The starting design was an 83-residue minibinder set against an N-acetyltransferase domain-containing protein from Gammaproteobacteria. Every structure and change in binding described here was predicted by computer, with nothing measured at the bench.

Target sequence: MEIVEAQITDLELFFEYLEVQLLDNAADDTPIFQPISKQHSQVSERLRGKFRDGFKYKVGKTGWRKLWLLKDAQGHILGHIDLRHSNNSHHVLLGIGVDSSVRKQGFGVKLIELIITFCKETNSIDWLDLNVLANNLPAKNLYLKCGFKIIAEMADCYRIDGKSVSELTMTLCIKNEVALASDL

Starting binder sequence: SNEIKEYYFRIIVQGTTYNVTAFYSDTEAYADLKIDGKPLTVRLDEKGYFKLFDDKGKLYDQKSPVNQQLIITIIKFIDKLQD

Predicted structure:
Amino acid sequence: MEIVEAQITDLELFFEYLEVQLLDNAADDTPIFQPISKQHSQVSERLRGKFRDGFKYKVGKTGWRKLWLLKDAQGHILGHIDLRHSNNSHHVLLGIGVDSSVRKQGFGVKLIELIITFCKETNSIDWLDLNVLANNLPAKNLYLKCGFKIIAEMADCYRIDGKSVSELTMTLCIKNEVALASDL
Amino acid sequence: SNEIKEYYFRIIVQGTTYNVTAFYSDTEAYADLKIDGKPLTVRLDEKGYFKLFDDKGKLYDQKSPVNQQLIITIIKFIDKLQD
Repeated sequence: MEIVEAQITDLELFFEYLEVQLLDNAADDTPIFQPISKQHSQVSERLRGKFRDGFKYKVGKTGWRKLWLLKDAQGHILGHIDLRHSNNSHHVLLGIGVDSSVRKQGFGVKLIELIITFCKETNSIDWLDLNVLANNLPAKNLYLKCGFKIIAEMADCYRIDGKSVSELTMTLCIKNEVALASDL
Repeated sequence: SNEIKEYYFRIIVQGTTYNVTAFYSDTEAYADLKIDGKPLTVRLDEKGYFKLFDDKGKLYDQKSPVNQQLIITIIKFIDKLQD
């Protein structure tokens, strides 16, 4: 298993991987990595374009995006983490997923640790922001373990299969813990 | 077409509930709320960052932890509308 930065030539395989993850969403006890019902199993052309265009921009440019892939020895994609532009100064948005076949083996932590290191080395990034469904306990616990804090709840954010679901907003301070929030 | 759609939602920050109306189209995104009874707007500034403004168009307190948490959460909601 290795973690590699994705190139534009990886994107078609990545989109195929992501569609498999969307089909597996909410299956059994697997963590939900996207808040989408099984009826929305396709990666839209708009999202595909955001990845293609985002790779062309420098970190900090509007629309920038970076992607890392977790690959097995045969080159199969089994997980990802992406980082992208936020319309909040010194913040970035984070997305992460790990295939059900390799969950609970520490890869979520390894992906997040890689992103934290990247952000520290970039120096223009102070905060990582993410959303997680309130009932996705494995993902919520992963983020808490990595130092994310819950800052807000969006009540009744989704109706998934007829049931109301809240969503949590979580943040992680990249810079010195002493400088947390005081610089905003 | 470039229709402005309205979204009504509630954000809970530190035990307080805030009622938010977000407005979204292909060309615009902003949100209205009240903080301590004062009508405020979260909208893009000239640099492309969401900020909190009062009803006279002046920058409102951006440094309050609650205000920062509200802005971050509204940005995340608007970001999902773009997907």

The binder's first strand paired with a target strand, Arg10 and Ile12 making backbone hydrogen bonds to the target's Ala155 and Glu153. Its fifth strand, through Gly48, Tyr49 and Phe50, lay along the target loop from Asn87 to Ser89. Its helix crossed the target's strands, and its tail reached target Arg46 and Lys50.

The first step, D83Q, replaced the binder's terminal aspartate, which formed a salt bridge with target Lys50. The variant was predicted to bind far more weakly, and it could not be placed reliably on the target. Losing the charge pair may have mattered in this particular sequence.

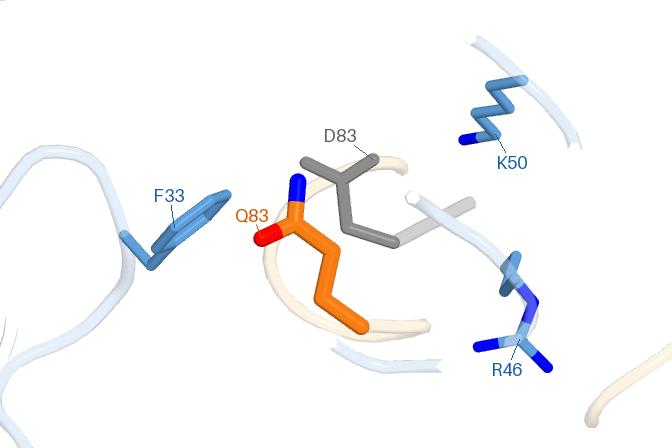
D83Q beside target Arg46 and Lys50, with the old side chain gray, the new one orange and target residues blue. Dashes in these pictures mark polar contacts in a single prediction; a bond that most other predictions lack is treated as absent in the text.

The next step combined V13F, Q69G and Q82Y. Binder Val13 grazed target Ile151 and Ala152, Gln69 rested on Ile151, and Gln82 hydrogen-bonded through its backbone to Arg46 and Lys50. The predicted effect was strongly negative. Phe13 made fuller contact, but Gly69 hardly reached the target, Tyr82 kept only the Arg46 bond, and binder Asp79 lost its salt bridge to target Arg84. Glycine may also have loosened the helix, though no single change could be blamed.

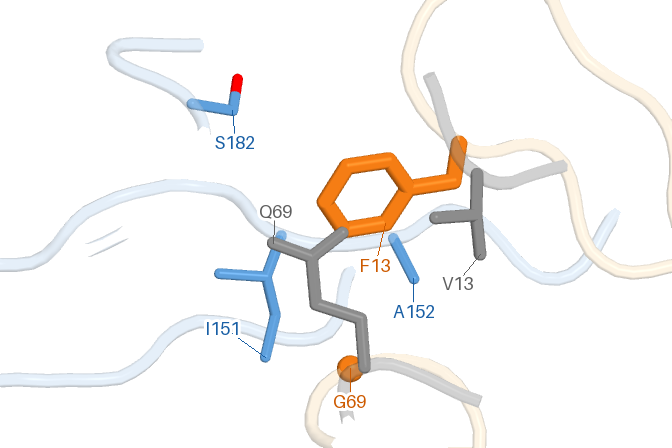
V13F and Q69G near target Ile151 and Ala152.

K80I altered a helix lysine that hydrogen-bonded to target Tyr158 and formed a salt bridge with Glu167. It was predicted to diminish binding. The isoleucine leaned on target Asn131 instead, probably a poor exchange for polar bonds that a hydrocarbon side chain cannot make.

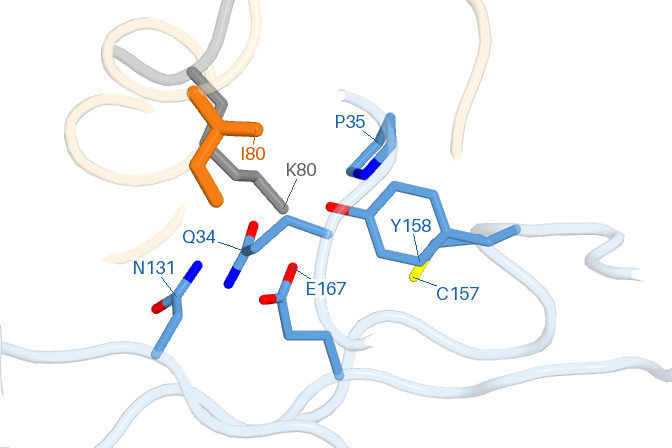
K80I with target Asn131, Tyr158 and Glu167.

F9I, R10Y and I72S came together. Binder Phe9 lay against target Met154, Arg10 paired with Ala155, and Ile72, on the helix, sat among His91, Asp129, Ile151 and Thr171. Predicted binding was much weaker, and no dependable arrangement of the complex emerged. Shrinking hydrophobic side chains on both strand and helix plausibly removed too much packing.

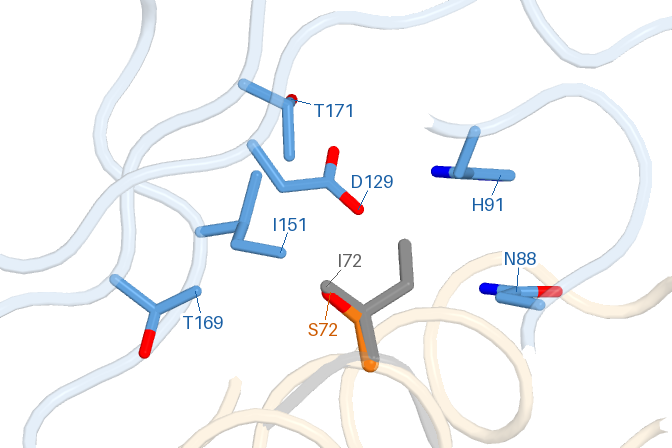
I72S, laid onto the earlier design's pose, among target His91, Asp129 and Ile151.

I12V trimmed a first-strand residue that both paired with and packed against target Glu153. The predicted effect was negative. Valine kept the backbone hydrogen bond but lost the packing, which suggested that isoleucine's extra carbon supplied useful reach.

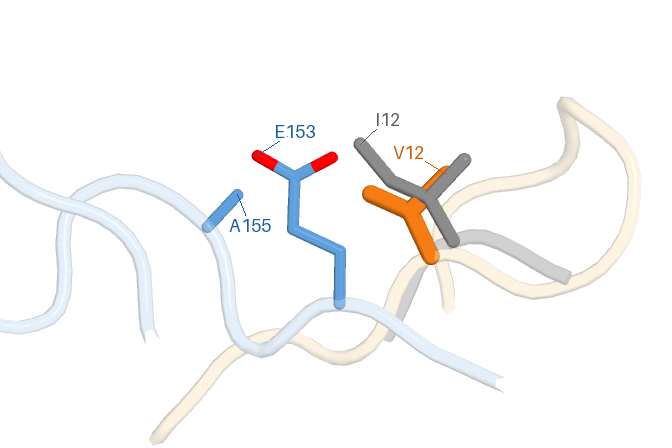
I12V next to target Glu153 and Ala155.

I72N put an amide in place of the helix isoleucine nestled by target His91 and Ile151. This change alone was predicted to diminish binding greatly, and the binder's position became uncertain. Since asparagine is close to isoleucine in size, its polarity, and perhaps its lesser liking for helices, seemed the likely cause.

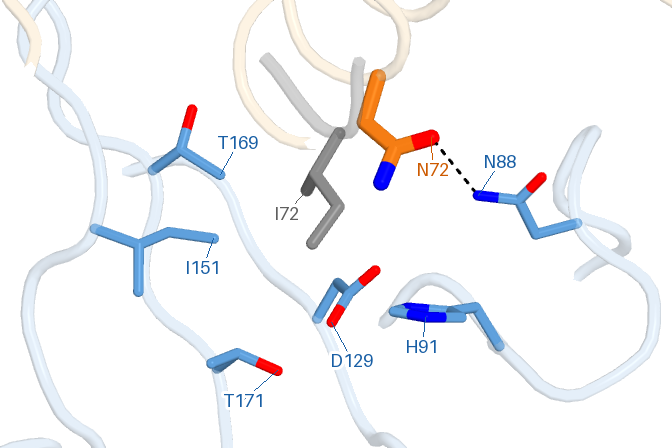
I72N among target His91, Asp129, Ile151 and Thr171.

G48K added a side chain where the binder's fifth strand made a backbone hydrogen bond to target Asn87. The variant was predicted to bind more weakly. That bond survived, so the contacts offered no explanation; the backbone there may have preferred glycine's freedom.

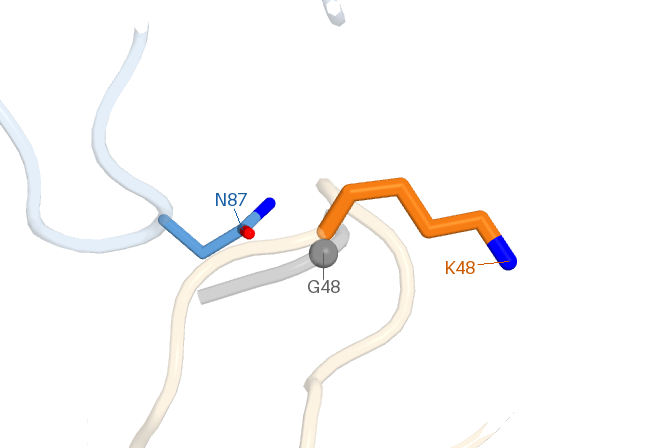
G48K beside target Asn87.

Y49H, I75R and D79E were then made in the starting design. Binder Tyr49 covered target Asn87, Asn88 and Ser89, Ile75 touched Asn88, and Asp79 paired with Arg84 while resting on Leu93. The predicted effect was sharply negative, leaving no trustworthy structure to inspect. A long arginine may have crowded the target loop, but either of the other changes could have contributed.

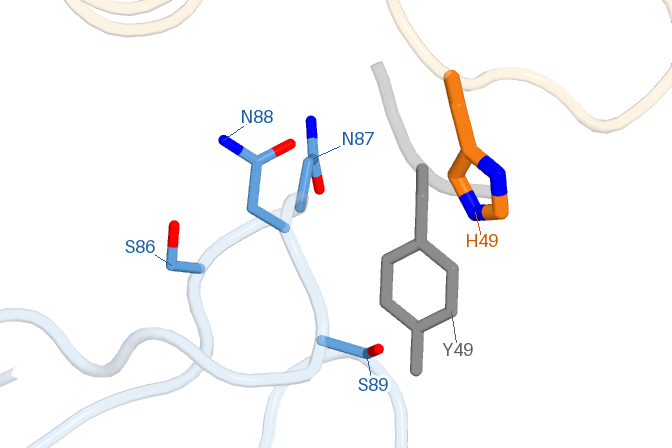
Y49H along target Asn87, Asn88 and Ser89.

I75S, on its own, replaced the helix isoleucine that lay against target Asn88. It was predicted to boost binding, and this variant became the best design so far. Ser75 hydrogen-bonded to Asn88, and binder Gln68 picked up contact with target Ala181. A small hydroxyl probably suited the loop's amide better than a hydrocarbon had.

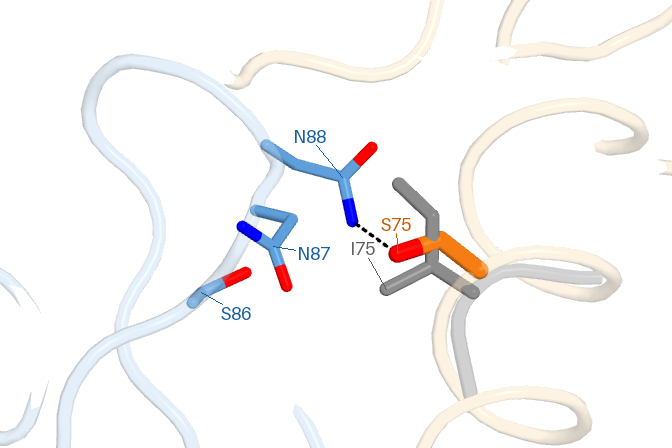
I75S facing target Ser86, Asn87 and Asn88.

With Ser75 in place, D83Q again removed the aspartate paired with target Lys50. Predicted binding was essentially unchanged, and the change was not kept. Gln83 only brushed the target around Lys50, Arg65 and Arg84. The salt bridge thus appeared dispensable here, perhaps because Ser75 steadied the helix. The same change can carry very different costs in nearly identical designs.

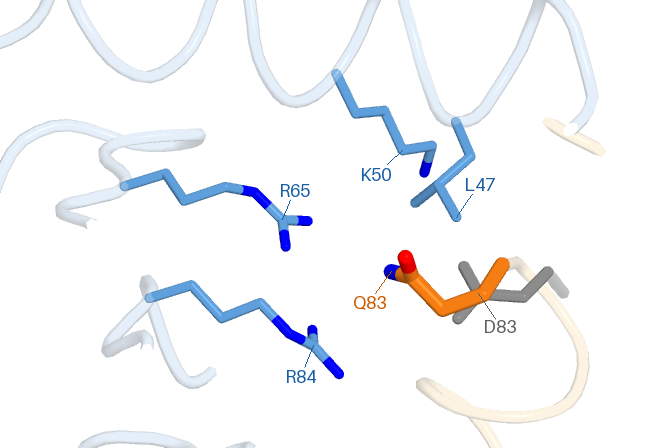
D83Q near target Lys50, Arg65 and Arg84.

Q69E, I72P and K80L all fell on the helix. Binder Gln69 and Ile72 both touched target Ile151 and Leu180, Ile72 also met His91, and Lys80 bonded to Tyr158 and Glu167. The variant was predicted to bind far more weakly and had no convincing placement. Proline, which interrupts a helix's hydrogen bonding, was a natural suspect, although the lysine's polar bonds were also forfeited.

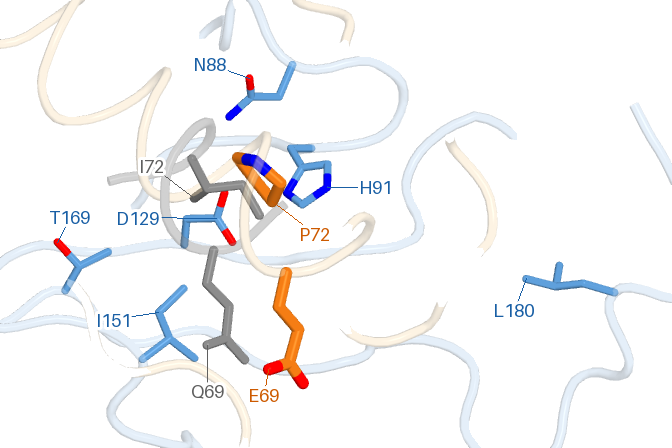
I72P and Q69E with target His91, Ile151 and Leu180.

Q69L exchanged only the glutamine lying on target Ile151 and Leu180. The predicted effect was negative. Leu69 retained Ile151 but not Leu180, while binder Gln68 and Thr73 lost their packing against target Ala181 and Thr169, respectively. The branched side chain may have nudged the helix, so added hydrophobicity brought no better fit.

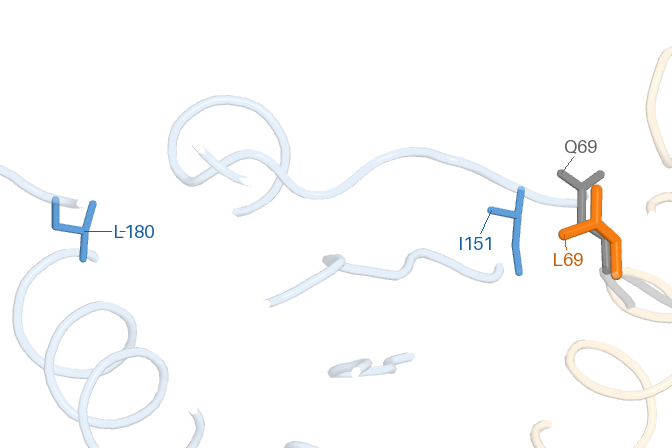
Q69L beside target Ile151 and Leu180.

K76E reversed the charge of a helix residue lying across target Leu93, Asp129, Leu130, Asn131 and Thr169. The variant was predicted to bind more tightly, and Glu76 joined Ser75 in the best design so far. The glutamate hydrogen-bonded to target Asn131, and binder Thr73 gained a hydrogen bond to target Thr169. These bonds apparently outweighed the cost of sitting near the target's negatively charged Asp129.

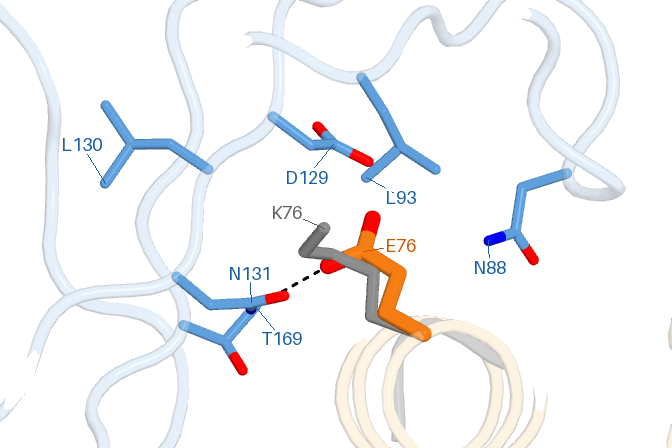
K76E over target Leu93, Asp129 and Asn131.

V13N, I72W and E76G followed. Binder Val13 rested on target Ala152, Ile72 on His91 and Ile151, and Glu76 on Leu93 and Asp129 while bonding to Asn131. Together the changes were predicted to diminish binding. Trp72 reached further, to target Asn88 and Trp127, and hydrogen-bonded to His91. However, Asn13 and Gly76 made no lasting contact, and the binder's Thr73 hydrogen bond and Asp79 salt bridge disappeared. Those losses probably exceeded anything the tryptophan offered.

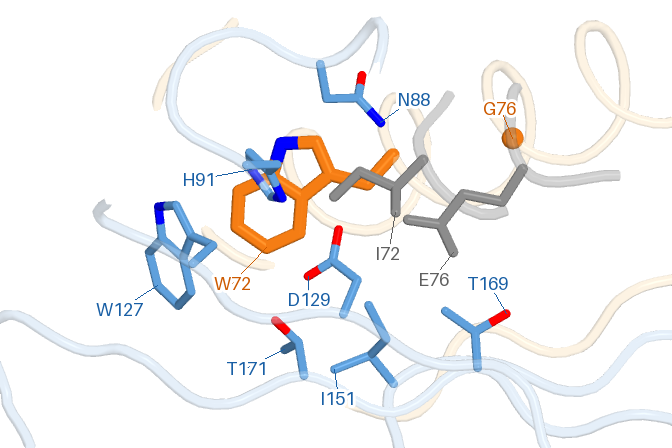
I72W and E76G with target Asn88, His91, Trp127 and Asp129.

Another step joined Q69A, E76M and D83Q. Binder Gln69 touched target Ile151, Glu76 bonded to Asn131 close to Asp129, and Asp83 paired with Lys50. The predicted effect was positive, and all three changes were kept. Ala69 still met Ile151, Met76 spread over Leu93, Asp129, Leu130 and Asn131, and Gln83 hydrogen-bonded to target Arg65 while resting on Arg84. Binder Lys80 now bonded to Asn131 and touched target Pro35. Methionine may have filled its site without glutamate's repulsion, but its share of the gain was not isolated.

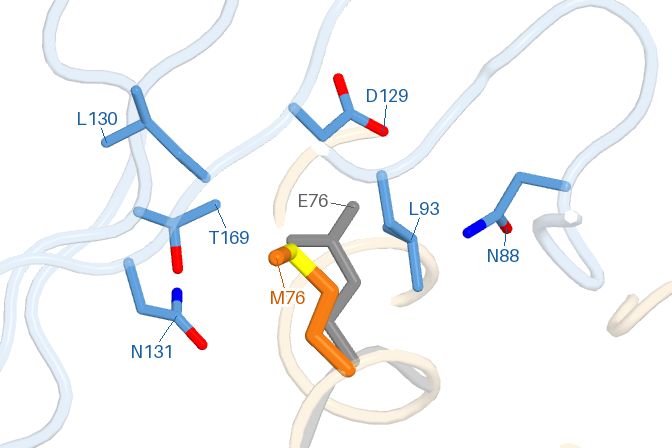
E76M over target Leu93, Asp129, Leu130 and Asn131.

That variant was the best overall. It differed from the start by Q69A, I75S, K76M and D83Q, and it was predicted to bind far more tightly, with a confidently modelled interface.

Final binder sequence: SNEIKEYYFRIIVQGTTYNVTAFYSDTEAYADLKIDGKPLTVRLDEKGYFKLFDDKGKLYDQKSPVNQALIITISMFIDKLQQ

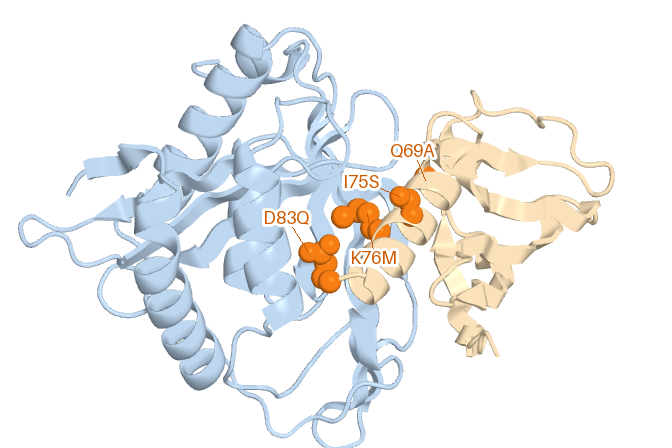
The whole final complex, with the target pale blue, the binder pale orange and side chains that differ from the start as orange spheres.

Against this target, the predictions favored a binder that kept its backbone pairing with target Glu153, Ala155 and Asn87. On the binder's strands, isoleucine was preferred to valine at 12 and glycine to lysine at 48. Aromatic residues remained against the target, Phe9 and Phe77 on Met154 and Tyr49 and Phe50 on the Asn87 loop, though none was tested alone.

Along the binder's helix, the predictions favored hydrophobic isoleucine at 72 for target His91 and Ile151, a small hydrogen-bonding residue at 75 for Asn88, and lysine at 80 for Glu167, with Asp79 retained opposite Arg84. Position 76 did better with glutamate than lysine, and the best combination held methionine there, alanine at 69 and glutamine at 83, where the outcome depended on the rest of the design. They argued against a small polar residue at 72, leucine at 69, a hydrophobic replacement at 80 and, less certainly, glycine or proline within the helix.